User: A leucine on one helix of DivK, a Brucella/Ochrobactrum response regulator, sits among hydrophobic side chains from my minibinder. What surrounds it?
Target: MGIFAGDKTTVLVVEDEALLRLVAVGELEDAGIVTLEAENGSQALDILSCNRGIDIVFTDIDMPGGINGIELANIVREAYPHIRVIVVSGLSNIKNTALHETIPFYSKPYDMARIIQQMQALDRDAQPEAPLKSGI
Starting binder: QEEEEEEEEDEEDLEELVVEMIALFKKLMEKAKKTGAISPATLELIYNFLMRMGRAAYAIKASGSGAARSRLLRRFRRFRKALYEYLRALQ

Here is the predicted structure of the unmutated complex.
């Protein structure tokens, strides 16, 4: 049934710190969001290549292991243009990073309720190219 | 062996887990203040989520739902493991 594809948002949570990853996953699950977890950028890319139902990548900027959150965000924008990226960071401002202006950024401590509202608004009011959501 | 693990899980009181998690978080806060290893912003995220889990534990104790209880216990166990590992890494 394709009817439910747009009813449940699937978010890939990318965070190397296990405690923070658990916090993000728990908050999203409590809001009825389906989650997948990755510990680093490489694992996130593997998951993306195997999971076509991912709607959003929610990633921390500072991740060790070769691919940081900015690099991941750029790869996702180019390879998966239908997937939206949201970035979080402990940095108080974004000027010291190469994050593209169009990618939403939230500094810690972020308000997960506000981020979830943005995720849900993107699904419902989706840019005109996403008509599948009209049946919700 | 599986029975023993299930008995330990069944014997774990959600209230005791909440108390343990609060104590571990207080230790994390103290170490973070002294070392600067964890930002106040990160500590706030962790604290807020811990409080939500505590409220969930209270609600389930009142309702008695077995499936919801098992899911919450699993979440607490994951969180506790991560807290211990984090505290160990700060030493």
């Amino acid at each position: 049934m394709g009817i439910f594809a747009g009813d449940k948002t699937t978010v890939l949570v990318v965070e190397d710190e296990a405690l923070l990853r658990l916090v993000a996953v728990g908050e999203l699950e409590d809001a009825g969001i389906v989650t997948l977890e990755a510990e680093n950028g490489s694992q996130a890319l593997d998951i993306l290549s195997c999971n076509r139902g991912i709607d959003i990548v929610f990633t921390d900027i500072d991740m060790p292991g070769g691919i940081n959150g900015i690099e991941l965000a750029n790869i996702v924008r180019e390879a998966y243009p239908h997937i939206r990226v949201i970035v979080v960071s402990g940095l108080s401002n974004i000027k010291n990073t190469a994050l593209h202006e169009t990618i939403p950024f939230y500094s810690k401590p972020y308000d997960m309720a506000r981020i979830i509202q943005q995720m849900q608004a993107l699904d419902r009011d989706a840019q005109p190219e996403a008509p599948l959501k009209s049946g919700i | 062996q599986e029975e023993e693990e299930e008995e330990e899980e069944d014997e774990e009181d959600l209230e005791e887990l909440v108390v343990e998690m609060i104590a571990l978080f207080k230790k994390l806060m103290e170490k973070a203040k002294k070392t600067g290893a964890i930002s106040p912003a990160t500590l706030e995220l962790i604290y807020n989520f811990l409080m939500r889990m505590g409220r969930a534990a209270y609600a389930i104790k009142a309702s008695g739902s077995g499936a919801a209880r098992s899911r919450l216990l699993r979440r607490f166990r994951r969180f506790r493991k991560a807290l211990y590992e984090y505290l160990r890494a700060l030493q």

Reply: That is the target's L19, which meets binder helices 2 and 3. With target L20, L22 and V23 it forms a nonpolar patch, bordered by acidic E17, E27, E29, D30 and E37 and by a loop carrying K108, P109 and Y110. All structures and binding effects here are computed, with nothing made or measured.

User: Taking this binder as the baseline, is R52N with R75N an upgrade?

Reply: No, a large predicted downgrade. In the baseline, R52 forms salt bridges with target E27 and D30, and R75 with E29 and D30. The mutant has no reliable placement, perhaps because short, neutral asparagines leave that acidic edge unpaired.

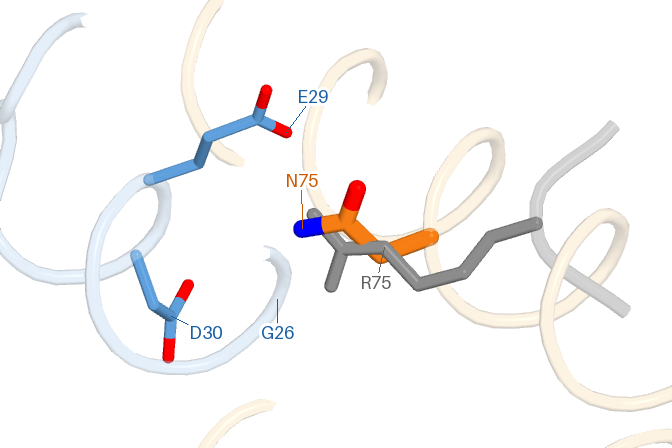
R75N near target G26, E29 and D30, with the old side chain gray, the new one orange and target residues blue. These views use one predicted model apiece and draw its polar contacts as dashes; the text counts only contacts that most of the models share.

User: What's the verdict on I46D with F79Y?

Reply: Unfavourable, with much weaker predicted binding. I46 and F79 both touch target L19, and F79 also covers L22 and V23. The mutant's position is uncertain, but burying a charge and a hydroxyl against this greasy patch is probably costly.

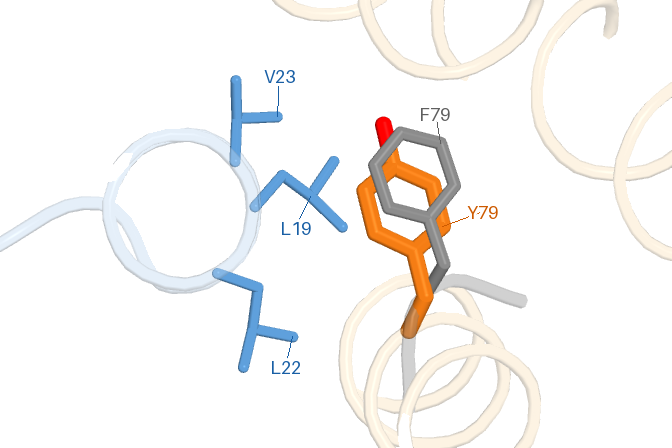
F79Y beside target L19, L22 and V23.

User: Would the F49V, R52D mutant outcompete the baseline?

Reply: No, it is predicted to lose badly. F49 lies across target V23, G26 and E27. No convincing complex emerges, though valine would cover less surface and aspartate could repel the acids that R52 attracts.

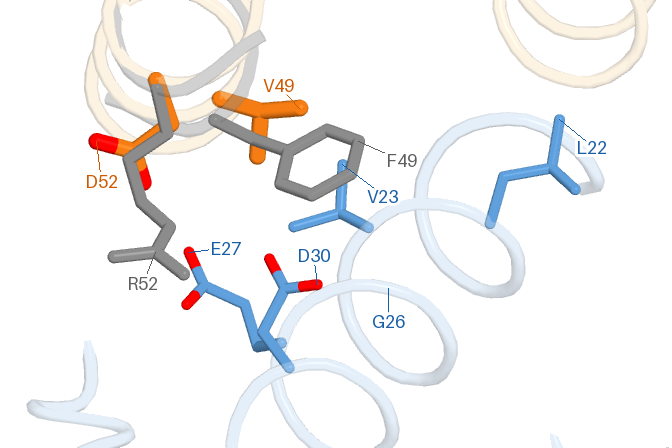
F49V and R52D laid onto the baseline's pose, near target V23, G26, E27 and D30.

User: Is T42D with R75Q an upgrade?

Reply: Yes, a predicted upgrade, and it becomes the baseline. D42 keeps threonine's contact with target L20 and adds a salt bridge to K108. Q75 gives up the arginine's salt bridges and only grazes target G26 and D30. Neither substitution can take sole credit, but a charge at 75 looks dispensable.

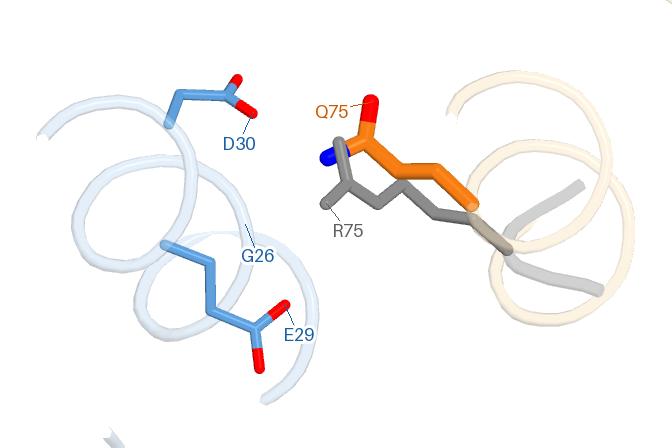
R75Q near target G26, E29 and D30.

User: What's the verdict on A41N with L45Y?

Reply: Unfavourable: modelled binding weakens. Position 41 leaves target K108 and just brushes G90. Y45 keeps Y110 and reaches V23, but loses K108 and P109, while binder E44 also leaves P109. Despite new hydrogen bonds from binder Q75 and Y86, the larger side chains seem to fit this loop poorly.

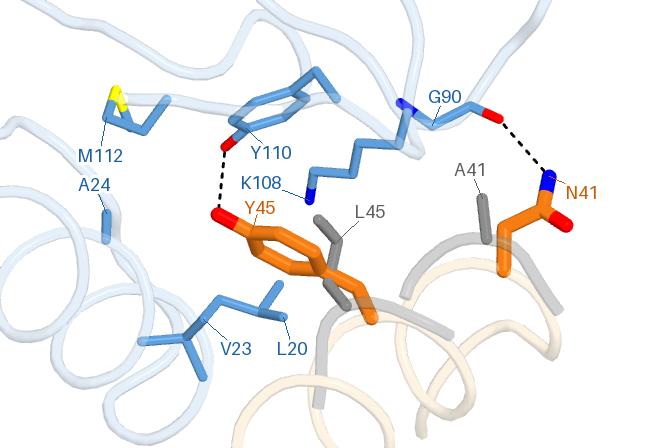
L45Y and A41N among target V23, G90, K108 and Y110.

User: Would the K34A, Y86K mutant outcompete the baseline?

Reply: Yes, it is predicted to, so both substitutions carry forward. K86 keeps tyrosine's contacts with target E17 and L19 and adds a salt bridge to E17, while binder L45 gains target L20. Position 34, on helix 1, has no lasting target contact, so the lysine is the likelier contributor.

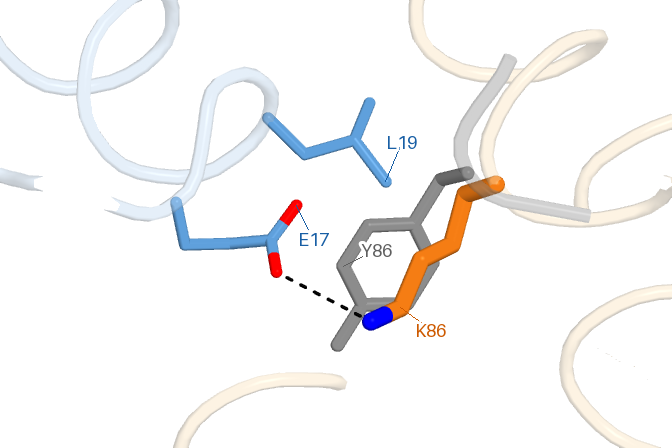
Y86K beside target E17 and L19.

User: Is D42W with F49N an upgrade?

Reply: No, more of a sidegrade in the predictions, so the baseline stays. W42 trades the salt bridge with target K108 for contact with E17, keeping L20. N49 retains only V23. Binder R52 loses its bridge to target E27, while Q75 gains a hydrogen bond to E29. Gains and losses may cancel.

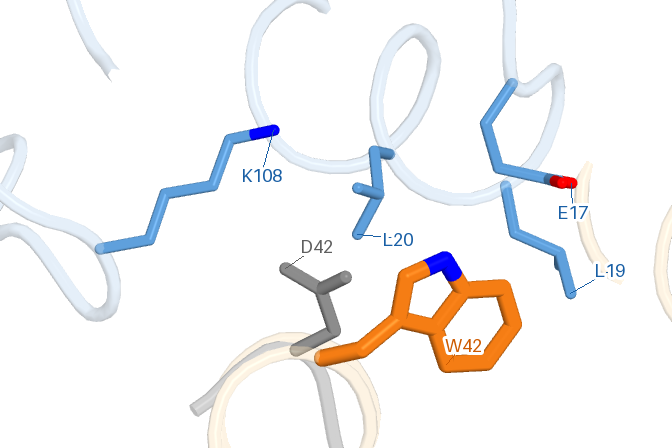
D42W among target E17, L19, L20 and K108.

User: What's the verdict on A23Q with D42S?

Reply: Favourable: predicted binding improves, making this the baseline. S42 still touches target L20 but gives up the K108 salt bridge, and binder position 23 stays off the interface. The contacts don't explain the gain, though that bridge appears unnecessary.

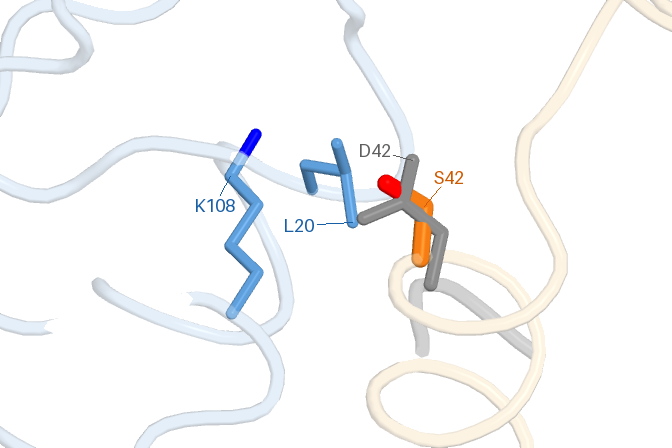
D42S near target L20 and K108.

User: Would the L45I, F49Y mutant outcompete the baseline?

Reply: No, it is expected to lose. I45 keeps leucine's contacts with target L20 and the loop and adds V23, while Y49 has the same neighbours as phenylalanine. Binder K86 loses its packing against target E17. So little changes that the cause is unclear; branching or the added hydroxyl may spoil the fit.

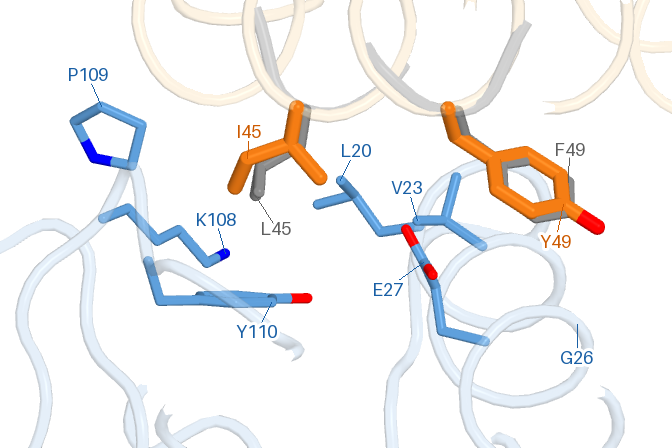
L45I and F49Y near target L20, V23, E27 and Y110.

User: Is I46S with F79L an upgrade?

Reply: No, a steep predicted downgrade. Baseline I46 rests against target L19 and L20, beside F79 on the central patch. The mutant cannot be placed with confidence, plausibly because the smaller side chains leave this core underfilled.

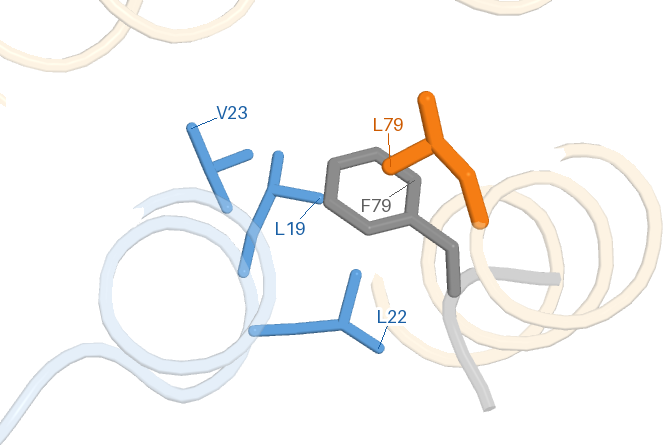
F79L beside target L19, L22 and V23.

User: What's the verdict on L45A with K86Q?

Reply: Strongly unfavourable for predicted binding. A45 loses target L20 and the loop, merely skimming V23, and binder A41 and E44 leave the loop too. Q86 keeps target L19 but loses E17, salt bridge included. Both flanks of the interface seem to loosen.

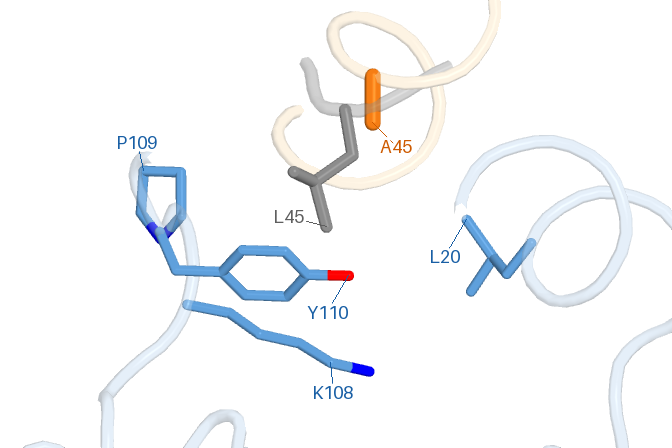
L45A near target L20, K108, P109 and Y110.

User: Would the F79M, K86H mutant outcompete the baseline?

Reply: No, it is predicted to fall far behind. Its docking is too uncertain to show new contacts. Methionine lacks the ring that covers target L19, L22 and V23, and mostly neutral histidine probably pairs less well with E17 than lysine does.

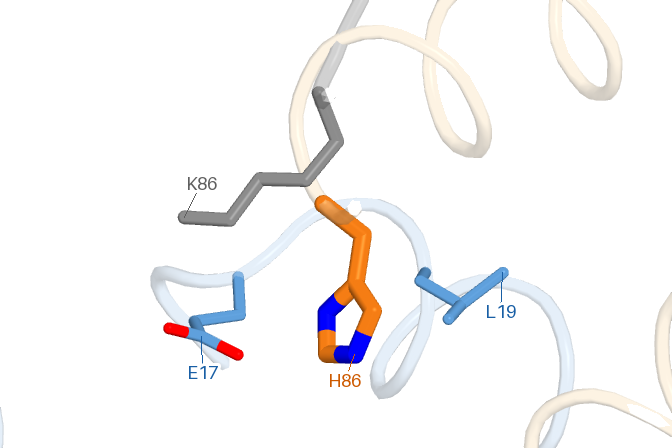
K86H near target E17 and L19.

User: Is F49Y with K86L an upgrade?

Reply: No, a major downgrade in modelled binding. Y49 again keeps target V23, G26 and E27, but L86 loses E17 and hardly reaches L19. The earlier F49Y mutant drops less, which suggests that losing the lysine is costly, although the partner substitutions differ.

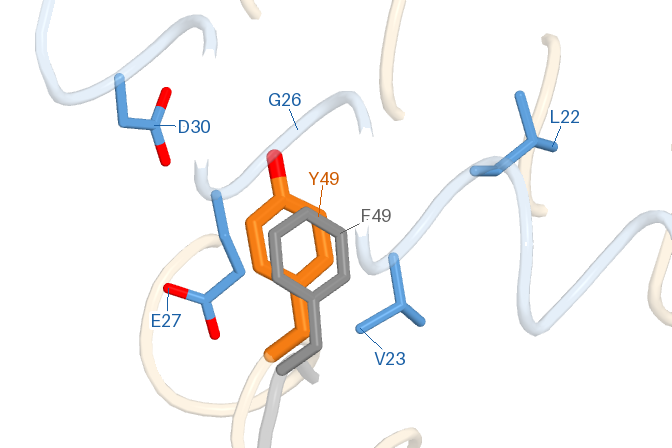
F49Y near target V23, G26 and E27.

User: What's the verdict on A67V with Q75Y?

Reply: Unfavourable, with weaker computed binding. In this baseline Q75 hydrogen-bonds to target D30. Y75 instead lies against L22 and G26 and bonds to L22's backbone, while position 67 stays out of contact. Binder R52 loses its D30 bridge and L45 leaves target L20, so the ring may displace better interactions.

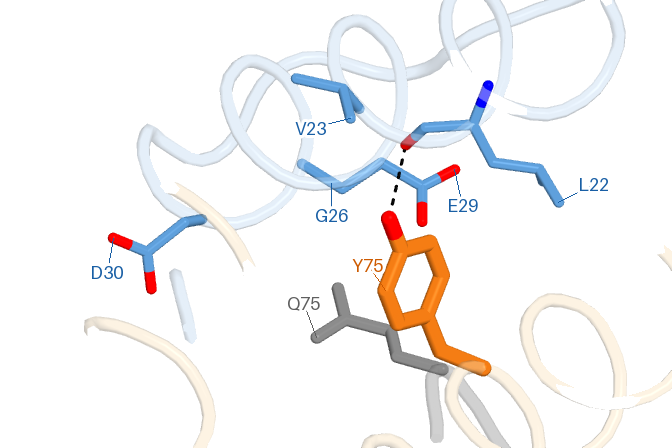
Q75Y among target L22, G26, E29 and D30.

User: Would the S42A, F49L mutant outcompete the baseline?

Reply: No, it is expected to lose by a wide margin. A42 keeps target L20, but binder I46 loses it, and L49 retains V23 without G26 or E27. Reduced coverage may contribute, yet N49 shows the same loss in a mutant that holds level, so it cannot be the whole explanation.

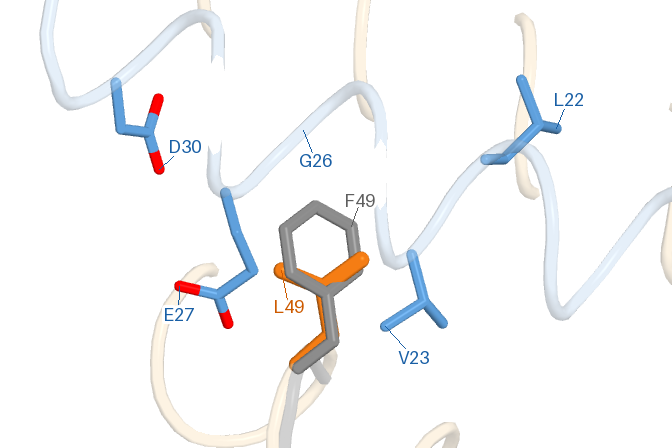
F49L near target V23, G26 and E27.

User: Is R52Q with A82P an upgrade?

Reply: No, a severe predicted downgrade. Q52 loses the salt bridges to target E27 and D30, only glancing off E27. P82 still meets target L19, but binder K86 loses its packing against E17 and L19. Proline may distort helix 3, compounding the lost charge.

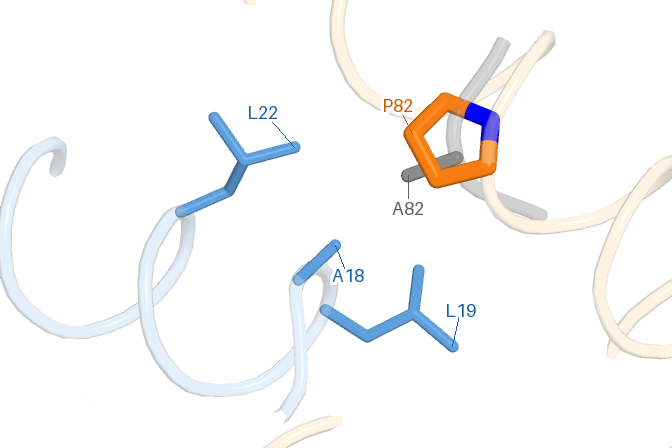
A82P beside target A18, L19 and L22.

User: What's the verdict on L45K with A82S?

Reply: Unfavourable, with far weaker binding predicted. K45 keeps only target Y110, and binder A41 and E44 lose the loop. S82 still touches target L19, but binder K86 no longer nestles against E17. Lysine probably suits a nonpolar spot beside target K108 poorly, though serine may share the blame.

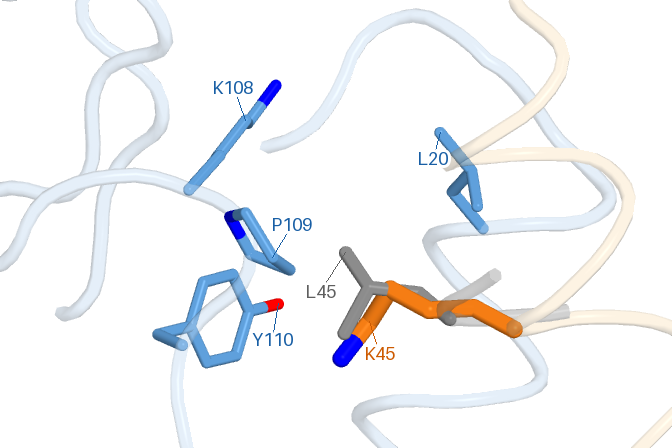
L45K near target L20, K108, P109 and Y110.

User: Which design comes out best, and what does this target want?

Reply: The best carries A23Q, K34A, T42S, R75Q and Y86K. It is predicted to bind far better than the start, with a confidently modelled interface.
Final binder: QEEEEEEEEDEEDLEELVVEMIQLFKKLMEKAKATGAISPASLELIYNFLMRMGRAAYAIKASGSGAARSRLLRQFRRFRKALYEKLRALQ

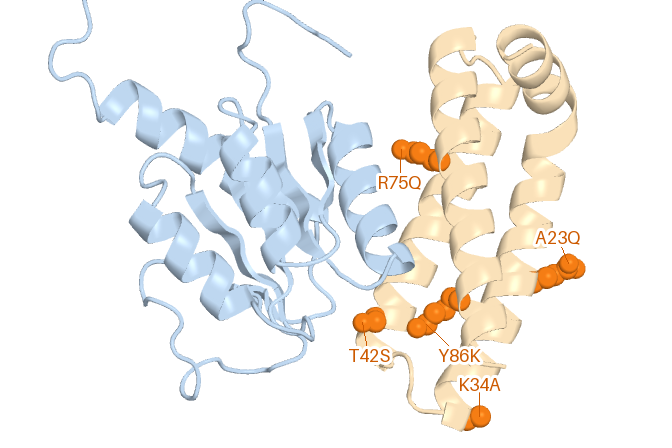
The final complex, with the target pale blue, the binder pale orange and side chains that differ from the start as orange spheres.

Because substitutions come in pairs, the preferences at single positions are inferences. The predictions favour a hydrophobic centre, with binder I46 and F79 over the target's L19 patch, joined by A82 and L83. They favour leucine at 45, linking target L20 to the K108–Y110 loop, with a small A41 alongside. F49 suits target V23, G26 and E27, although asparagine is tolerated alongside W42.

At the rim, they favour positive side chains in particular places: binder R52 for target E27 and D30, and K86 for E17. Binder R78 also pairs with target E37, but is never varied. Neutral glutamine serves at 75 and serine at 42, so not every possible salt bridge is needed.

The predictions argue against smaller or more polar residues at 46 and 79, replacing L45, removing the charge at 52 or 86, tyrosine at 49 or 75, and proline within helix 3.